The target is a bacterial metal-sulfur cluster assembly factor.

Target sequence: MLTREVVVEALEDCYDPEIPVNIVDLGLVYDVRLDGTKVEVDFTLTAPGCGMAYVIRDDIHAKLSAIEGVSDVVVNIVWEPAWTPDRMSENARKALGFG

Starting antibody Fv, numbered sequentially along each chain: VH: EVHLQQSGPELVKPGASVKMSCKTSGYFIELWVIHWMKQSHGKSLEWIGGIEIKNDGTTYNQKFKVRATLTVGRSSSTAYMDLRSLTSEDSAVYYCVRSIVFIGDFFDVWGAGTTVTVSS VL: DIVLTQSPGSLTVSLGQRATISCRASESLYAGGINYLHWYQQKPGQSPKLLIYRASHLFFGIPARFNGSGSGTDFALTINPVEADDVATYFCQQERKYPITFGGGTKLEIK

Here is the predicted structure of the unmutated complex.
Amino acid sequence: MLTREVVVEALEDCYDPEIPVNIVDLGLVYDVRLDGTKVEVDFTLTAPGCGMAYVIRDDIHAKLSAIEGVSDVVVNIVWEPAWTPDRMSENARKALGFG
Amino acid sequence: EVHLQQSGPELVKPGASVKMSCKTSGYFIELWVIHWMKQSHGKSLEWIGGIEIKNDGTTYNQKFKVRATLTVGRSSSTAYMDLRSLTSEDSAVYYCVRSIVFIGDFFDVWGAGTTVTVSS
Amino acid sequence: DIVLTQSPGSLTVSLGQRATISCRASESLYAGGINYLHWYQQKPGQSPKLLIYRASHLFFGIPARFNGSGSGTDFALTINPVEADDVATYFCQQERKYPITFGGGTKLEIK
Repeated sequence: MLTREVVVEALEDCYDPEIPVNIVDLGLVYDVRLDGTKVEVDFTLTAPGCGMAYVIRDDIHAKLSAIEGVSDVVVNIVWEPAWTPDRMSENARKALGFG
Repeated sequence: EVHLQQSGPELVKPGASVKMSCKTSGYFIELWVIHWMKQSHGKSLEWIGGIEIKNDGTTYNQKFKVRATLTVGRSSSTAYMDLRSLTSEDSAVYYCVRSIVFIGDFFDVWGAGTTVTVSS
Repeated sequence: DIVLTQSPGSLTVSLGQRATISCRASESLYAGGINYLHWYQQKPGQSPKLLIYRASHLFFGIPARFNGSGSGTDFALTINPVEADDVATYFCQQERKYPITFGGGTKLEIK
């Protein structure tokens, strides 16, 4: 059964290869939209012009496409609003030593 | 716990060199950049340079590049600054500070500082 | 180098009043949706402490009476209400371009 929860769980397995915290805990996932069997995700990067954008997008696309019942996946890179560290989950903040 | 432990005070003569240390402890230290700051008594901060822990990549303020060398002892998790050809103008407190590579250069953790006194 | 000019050099306020500290940059600190300007507090004999990052974002654990504003070349730190613990020197810092630079500082005193 395709649900928002199933999509978010899959996104929690996605990483920037250089950052040991998943993209959900980093606060990089801005929106998840479901339309029947179609899934659309808006995500961002920690800094503009990061060379990891296509690596992360491909990882998201692959993991969401593997979900049973998904027929189409759209992954958008968005730049506004700019990412800030206060978007991180409490677990991510503590893992990075921000207190 | 995230912490930067700096070496003790130095009293030296003009023309000498000092090598200061900054021992790191904490989480994901390979993602840290250690920066060095100079603060003369009653004045603002000057950035000397920074060194990435993972790859020893360095960036220097050109003002200090000739006289300052930043290094990392990877096995000891310690950053070093060697400052050469000291004059009385170099008497200051020197701080090491961290930033995290993917976040940016705002400095959330500071060492307590190393006081250097250059006297004739 | 980007020069950061703070004003005033010092100010004296009463407890409970508003204090406003200005930082002007010699060139824009705005790029890619981000203002690369940060604020620090330094009490006598202590290391600086981060208050505000990216012009307006309160760092974790900092009281909400500290507020950052501005964009581009003109920035302000507002403390409201001022408390006795706020006696310190305040610095702005930019990371838009190397070398990283700091403002000259603003000393806050309580009368």

Every structure and every verdict on binding here comes from computation, not measurement.

## Step 1

The first mutations are heavy F28E + heavy F102N + heavy I103V + light Y53D. Heavy F28 touches target P20, A95 and L96, heavy F102 meets target I19, L26, T46 and L96, and heavy I103 meets target F98. Light Y53 rests on target P85 and hydrogen-bonds to the D86 backbone.

The modelled interface deteriorates sharply, and the antibody cannot be placed reliably. Polar replacements for aromatic rings probably suit this hydrophobic surface poorly.

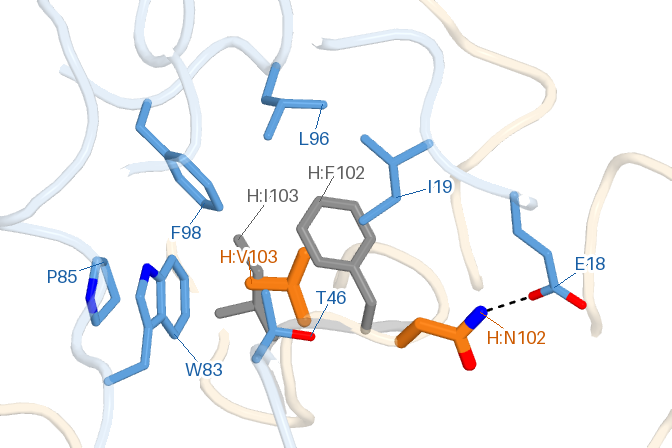
Heavy F102N + heavy I103V near target I19, L96 and F98, with old side chains gray, new ones orange and target residues blue. Throughout, dashed lines are the polar contacts of just the one model drawn; a bond that most other predictions lack is treated as absent in the text.

## Step 2

The starting design next receives heavy L31F + heavy E52K + heavy F106L + light I100V. Heavy L31 touches target P20 and heavy F106 touches target P85; the others make no lasting contact.

This variant comes out far behind in the prediction. Without a trustworthy pose, contacts cannot explain why.

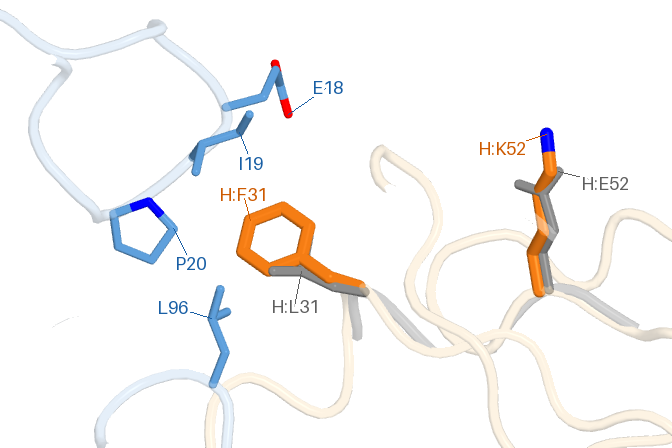
Heavy L31F + heavy E52K near target E18, I19 and P20.

## Step 3

Heavy L31F + light G32M + light F60W also builds on the start. Heavy L31 meets target P20, light G32 grazes target P48 and A82, and light F60 lies against target P85, D86, R93 and F98.

The combination is predicted to improve binding and becomes the best design so far. Both new rings keep their predecessors' partners, and light M32 settles against target P48. Heavy I103 gains target M88, while heavy F102 trades packing against target L26 and T46 for P20. Larger side chains may bury more nonpolar surface, though no mutation can be credited alone.

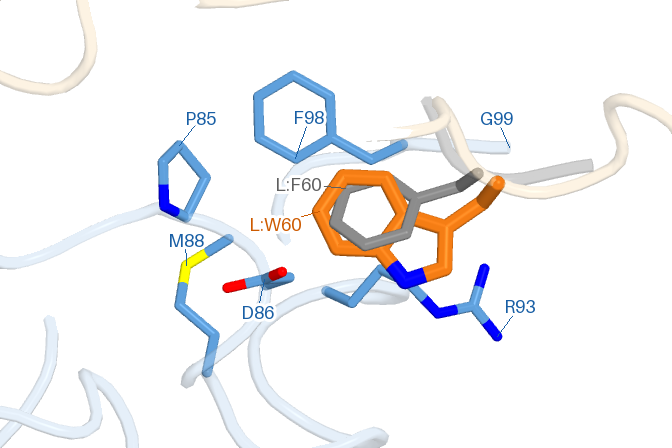
Light F60W beside target P85, D86, R93 and F98.

## Step 4

Light G33A + light Y53F + light F59W alters a glycine skimming target A82, the tyrosine bonded to the target D86 backbone, and a ring against target F98 and G99.

The result is a much poorer predicted binder. Light A33 remains peripheral, light W59 keeps only target F98, and light F53 touches target T84 and P85 without the hydrogen bond. Losing the tyrosine hydroxyl may contribute.

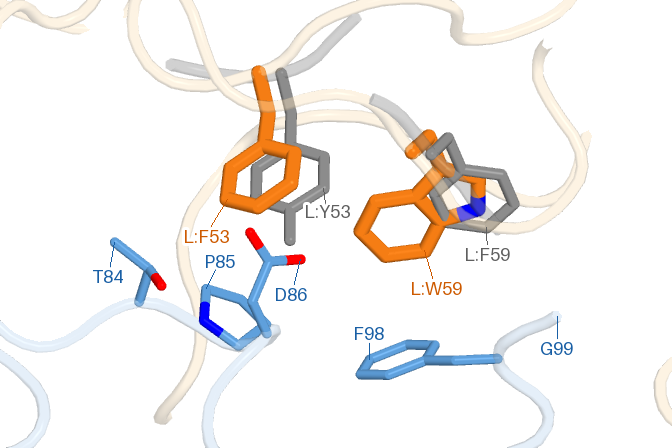
Light Y53F + light F59W near target P85, D86 and F98.

## Step 5

Next is heavy F28N + heavy I100V + light M32Y + light W60F. Both original heavy residues touch target L96, light M32 meets target P48, and light W60 spans target P85, D86, R93 and F98.

These mutations are predicted to impair binding. Light Y32 keeps target P48 and heavy N28 bonds to the target A95 backbone, but both heavy positions release target L96, and light F60 loses target P85. The smaller side chains probably leave hydrophobic surface uncovered.

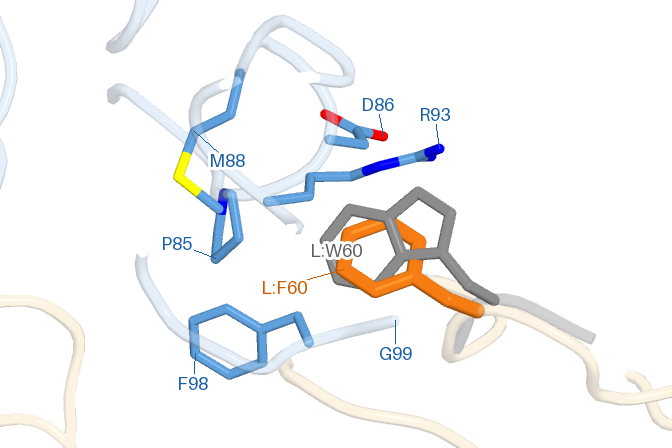
Light W60F near target P85, R93 and F98.

## Step 6

This step tries heavy V101T + light M32D + light I34V + light R54M. Heavy V101 has no regular partner, light M32 touches target P48, light I34 touches target P48 and A82, and light R54 bonds to the target W83 backbone.

The modelled interface improves, making this the best design so far. Light D32 keeps target P48, light V34 makes only glancing contact, and light M54 lies along target T84 and P85. Heavy F102 regains target L26. Flexible, uncharged methionine may suit the proline's surroundings better than arginine, though its effect is not isolated.

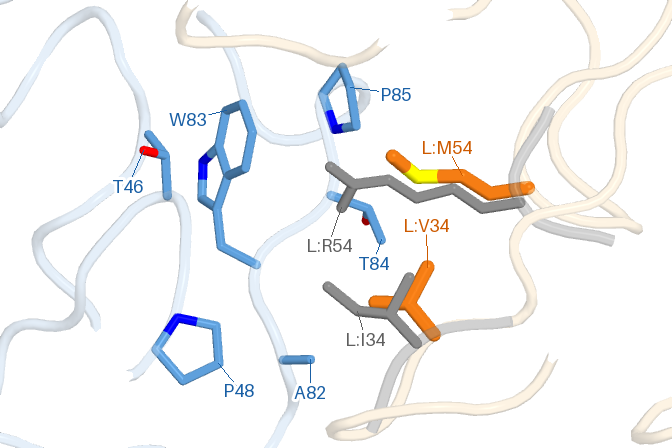
Light R54M + light I34V near target A82, W83, T84 and P85.

## Step 7

In light D32T + light Y53L + light F59Y, the outgoing residues contact target P48, P85 with D86, and F98, respectively.

The design falls behind in the prediction. Light T32 and Y59 hydrogen-bond to the target backbone at A82 and G99 but leave their former partners, and light L53 retains only target P85. The new bonds apparently fail to repay the lost packing and the lost bonds from light Y53 and H57 to target D86.

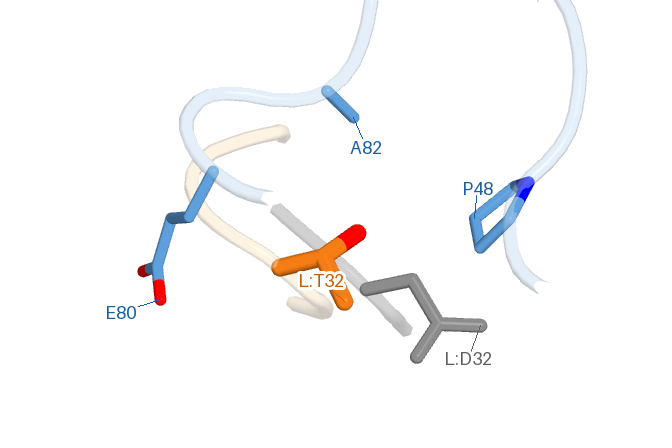
Light D32T near target P48, E80 and A82.

## Step 8

Heavy F102W + light D32K + light Y53W + light M54R follows. Heavy F102 sits among target I19, P20, L26 and L96. Light D32 meets target P48, while light Y53 and M54 together cover target T84 to D86.

The set is predicted to be very damaging. Heavy W102 reaches target M88 but leaves P20, light K32 keeps target P48, and light R54 returns to the target W83 backbone. Neither light W53 nor light H57 hydrogen-bonds to target D86, suggesting that the bulkier rings disturb the fit.

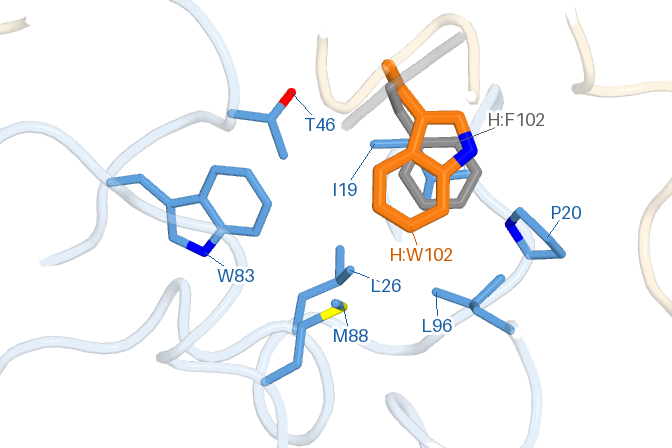
Heavy F102W among target I19, L26, M88 and L96.

## Step 9

Here the mutations are heavy F28N + heavy F106L + light W60F + light I100V. Heavy F28 covers target P20, A95 and L96, heavy F106 and light W60 share target P85, and light I100 has no steady partner.

Predicted binding is greatly impaired. Heavy N28 again bonds to target A95 and loses L96. Light F60 leaves target P85, which heavy L106 only brushes. Thinner packing around this proline is a plausible cost.

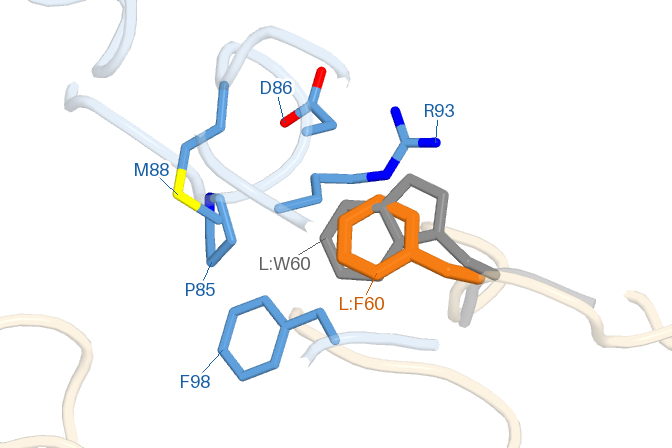
Light W60F beside target P85, R93 and F98.

## Step 10

Heavy I100V + heavy F102I + light D32S shrinks each side chain. Heavy I100 touches target L96 and F98, heavy F102 fills the patch around target I19, and light D32 meets target P48.

The modelled interface deteriorates markedly. Heavy V100 keeps only target F98, heavy I102 shifts to target E18, I19 and T46, and light S32 scarcely engages. Both heavy positions lose target L96, probably for lack of reach.

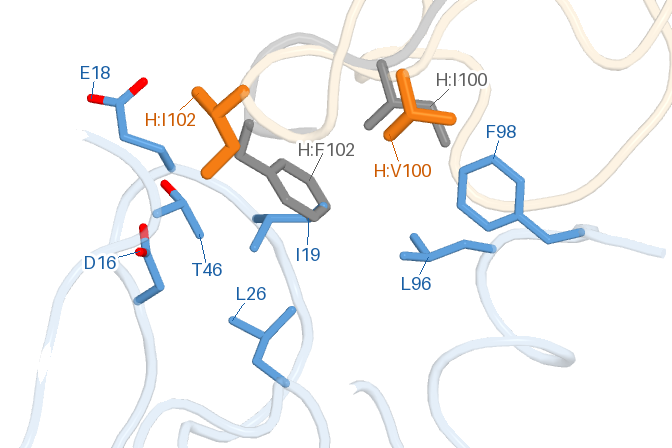
Heavy F102I + heavy I100V near target I19, L26, L96 and F98.

## Step 11

Light D32F + light V34I + light M54R + light W60F mostly restores starting residues. Beforehand, light D32 touches target P48, light V34 skims target A82 to T84, and light M54 and W60 flank target P85.

This is a poorer predicted binder. Light F32 keeps target P48, light I34 meets target A82, and light F60 adds target D86. Light R54 exchanges packing for the target W83 backbone bond, and heavy I103 leaves target P85. Reduced coverage of that proline may again matter.

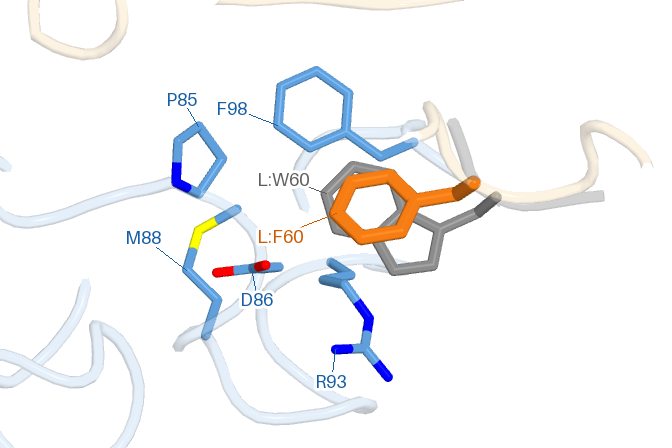
Light W60F with target P85, D86, R93 and F98.

## Step 12

The next variant carries heavy F28Y + light G33F + light F59W + light W60Q. Heavy F28 contacts target P20, A95 and L96, and light G33 grazes target A82. Light F59 meets target F98, and light W60 covers target P85, R93 and F98.

It lands far behind in the prediction. Heavy Y28 and light W59 preserve their contacts, and light F33 reaches target E80. Light Q60 hydrogen-bonds to target R93 and the G99 backbone, probably a poor substitute for broad aromatic packing.

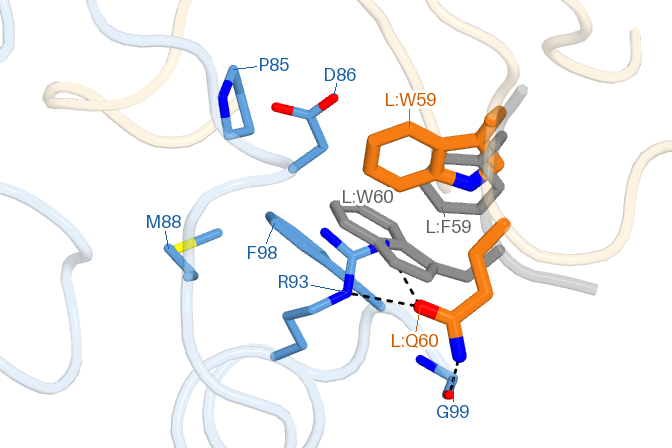
Light W60Q + light F59W near target R93, F98 and G99.

## Step 13

Heavy F28N + light Y30L + light A31S + light W60F revisits heavy F28, against target P20, A95 and L96, and light W60, against target P85, R93 and F98. Light Y30 and A31 lack stable contacts.

The change is predicted to be damaging. Light L30 and S31 stay unengaged, and heavy N28 bonds to target A95, but the mutated positions lose target L96 and P85, the likely cost. Step 9 shares these losses and falls further, hinting that heavy F106L or light I100V adds a penalty there.

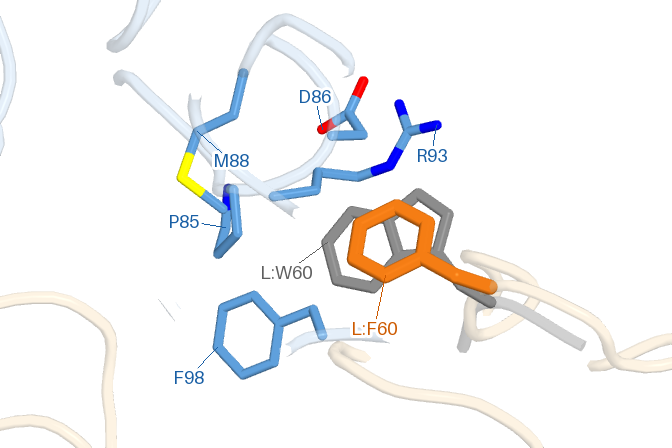
Light W60F alongside target P85, R93 and F98.

## Step 14

In heavy F28L + heavy I100W + heavy F102N + light D32E, all the outgoing heavy residues touch target L96, and light D32 touches target P48.

A far poorer predicted binder results. Heavy W100 keeps target L96 and F98 and adds a backbone bond, but heavy L28 retains only target P20, and light E32 loosens. Heavy N102 contacts target T46 and A47 instead of the hydrophobic patch. Losing both phenylalanines probably outweighs the added bond.

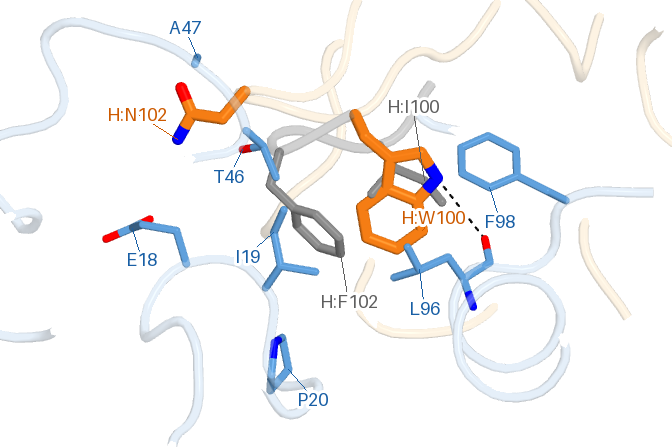
Heavy F102N + heavy I100W near target T46, A47, L96 and F98.

## Step 15

Heavy Y27W + heavy F102I + light M54I changes a tyrosine brushing target A95, the ring among target I19, P20, L26 and L96, and the methionine on target T84 and P85.

The mutations are predicted to impair binding severely. Heavy W27 finds no lasting partner, heavy I102 touches only target I19 and T46, and light I54 loses target P85. Branched isoleucine seems unable to match a ring's breadth or methionine's reach.

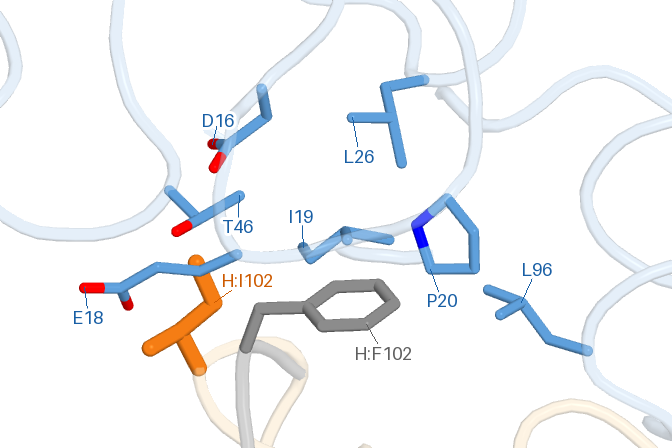
Heavy F102I near target I19, L26, T46 and L96.

## What the predictions favor

The best design overall comes from step 6 and is a far better predicted binder than the start. It carries heavy L31F + heavy V101T + light G32D + light I34V + light R54M + light F60W.

Final sequence: VH: EVHLQQSGPELVKPGASVKMSCKTSGYFIEFWVIHWMKQSHGKSLEWIGGIEIKNDGTTYNQKFKVRATLTVGRSSSTAYMDLRSLTSEDSAVYYCVRSITFIGDFFDVWGAGTTVTVSS VL: DIVLTQSPGSLTVSLGQRATISCRASESLYADGVNYLHWYQQKPGQSPKLLIYMASHLFWGIPARFNGSGSGTDFALTINPVEADDVATYFCQQERKYPITFGGGTKLEIK

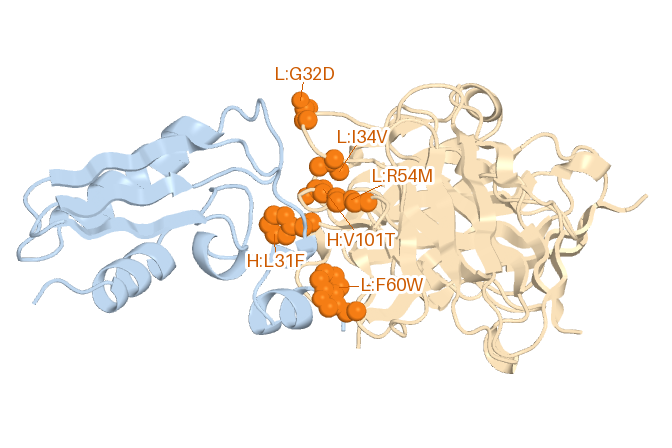
The final complex, with the target pale blue, the binder pale orange and side chains that differ from the start as orange spheres.

Because mutations come in groups, individual preferences remain inferences. The predictions favor hydrophobic coverage of target I19, P20, L26 and L96, with phenylalanine at heavy 28 and 102 and isoleucine at heavy 100. Around target P85 and F98, they favor tryptophan at light 60, methionine at light 54, and phenylalanine at light 59 and heavy 106. Light Y53 and H57 supply hydrogen bonds to target D86, while heavy R98, never varied, bonds to the backbone of target L96 and G97.

The predictions argue against shrinking the central hydrophobic residues, removing the light Y53 hydroxyl, or giving up aromatic packing for new hydrogen bonds. Extra bulk is no guarantee either, since variants with tryptophan at heavy 102, light 53 or light 59 all fall far behind.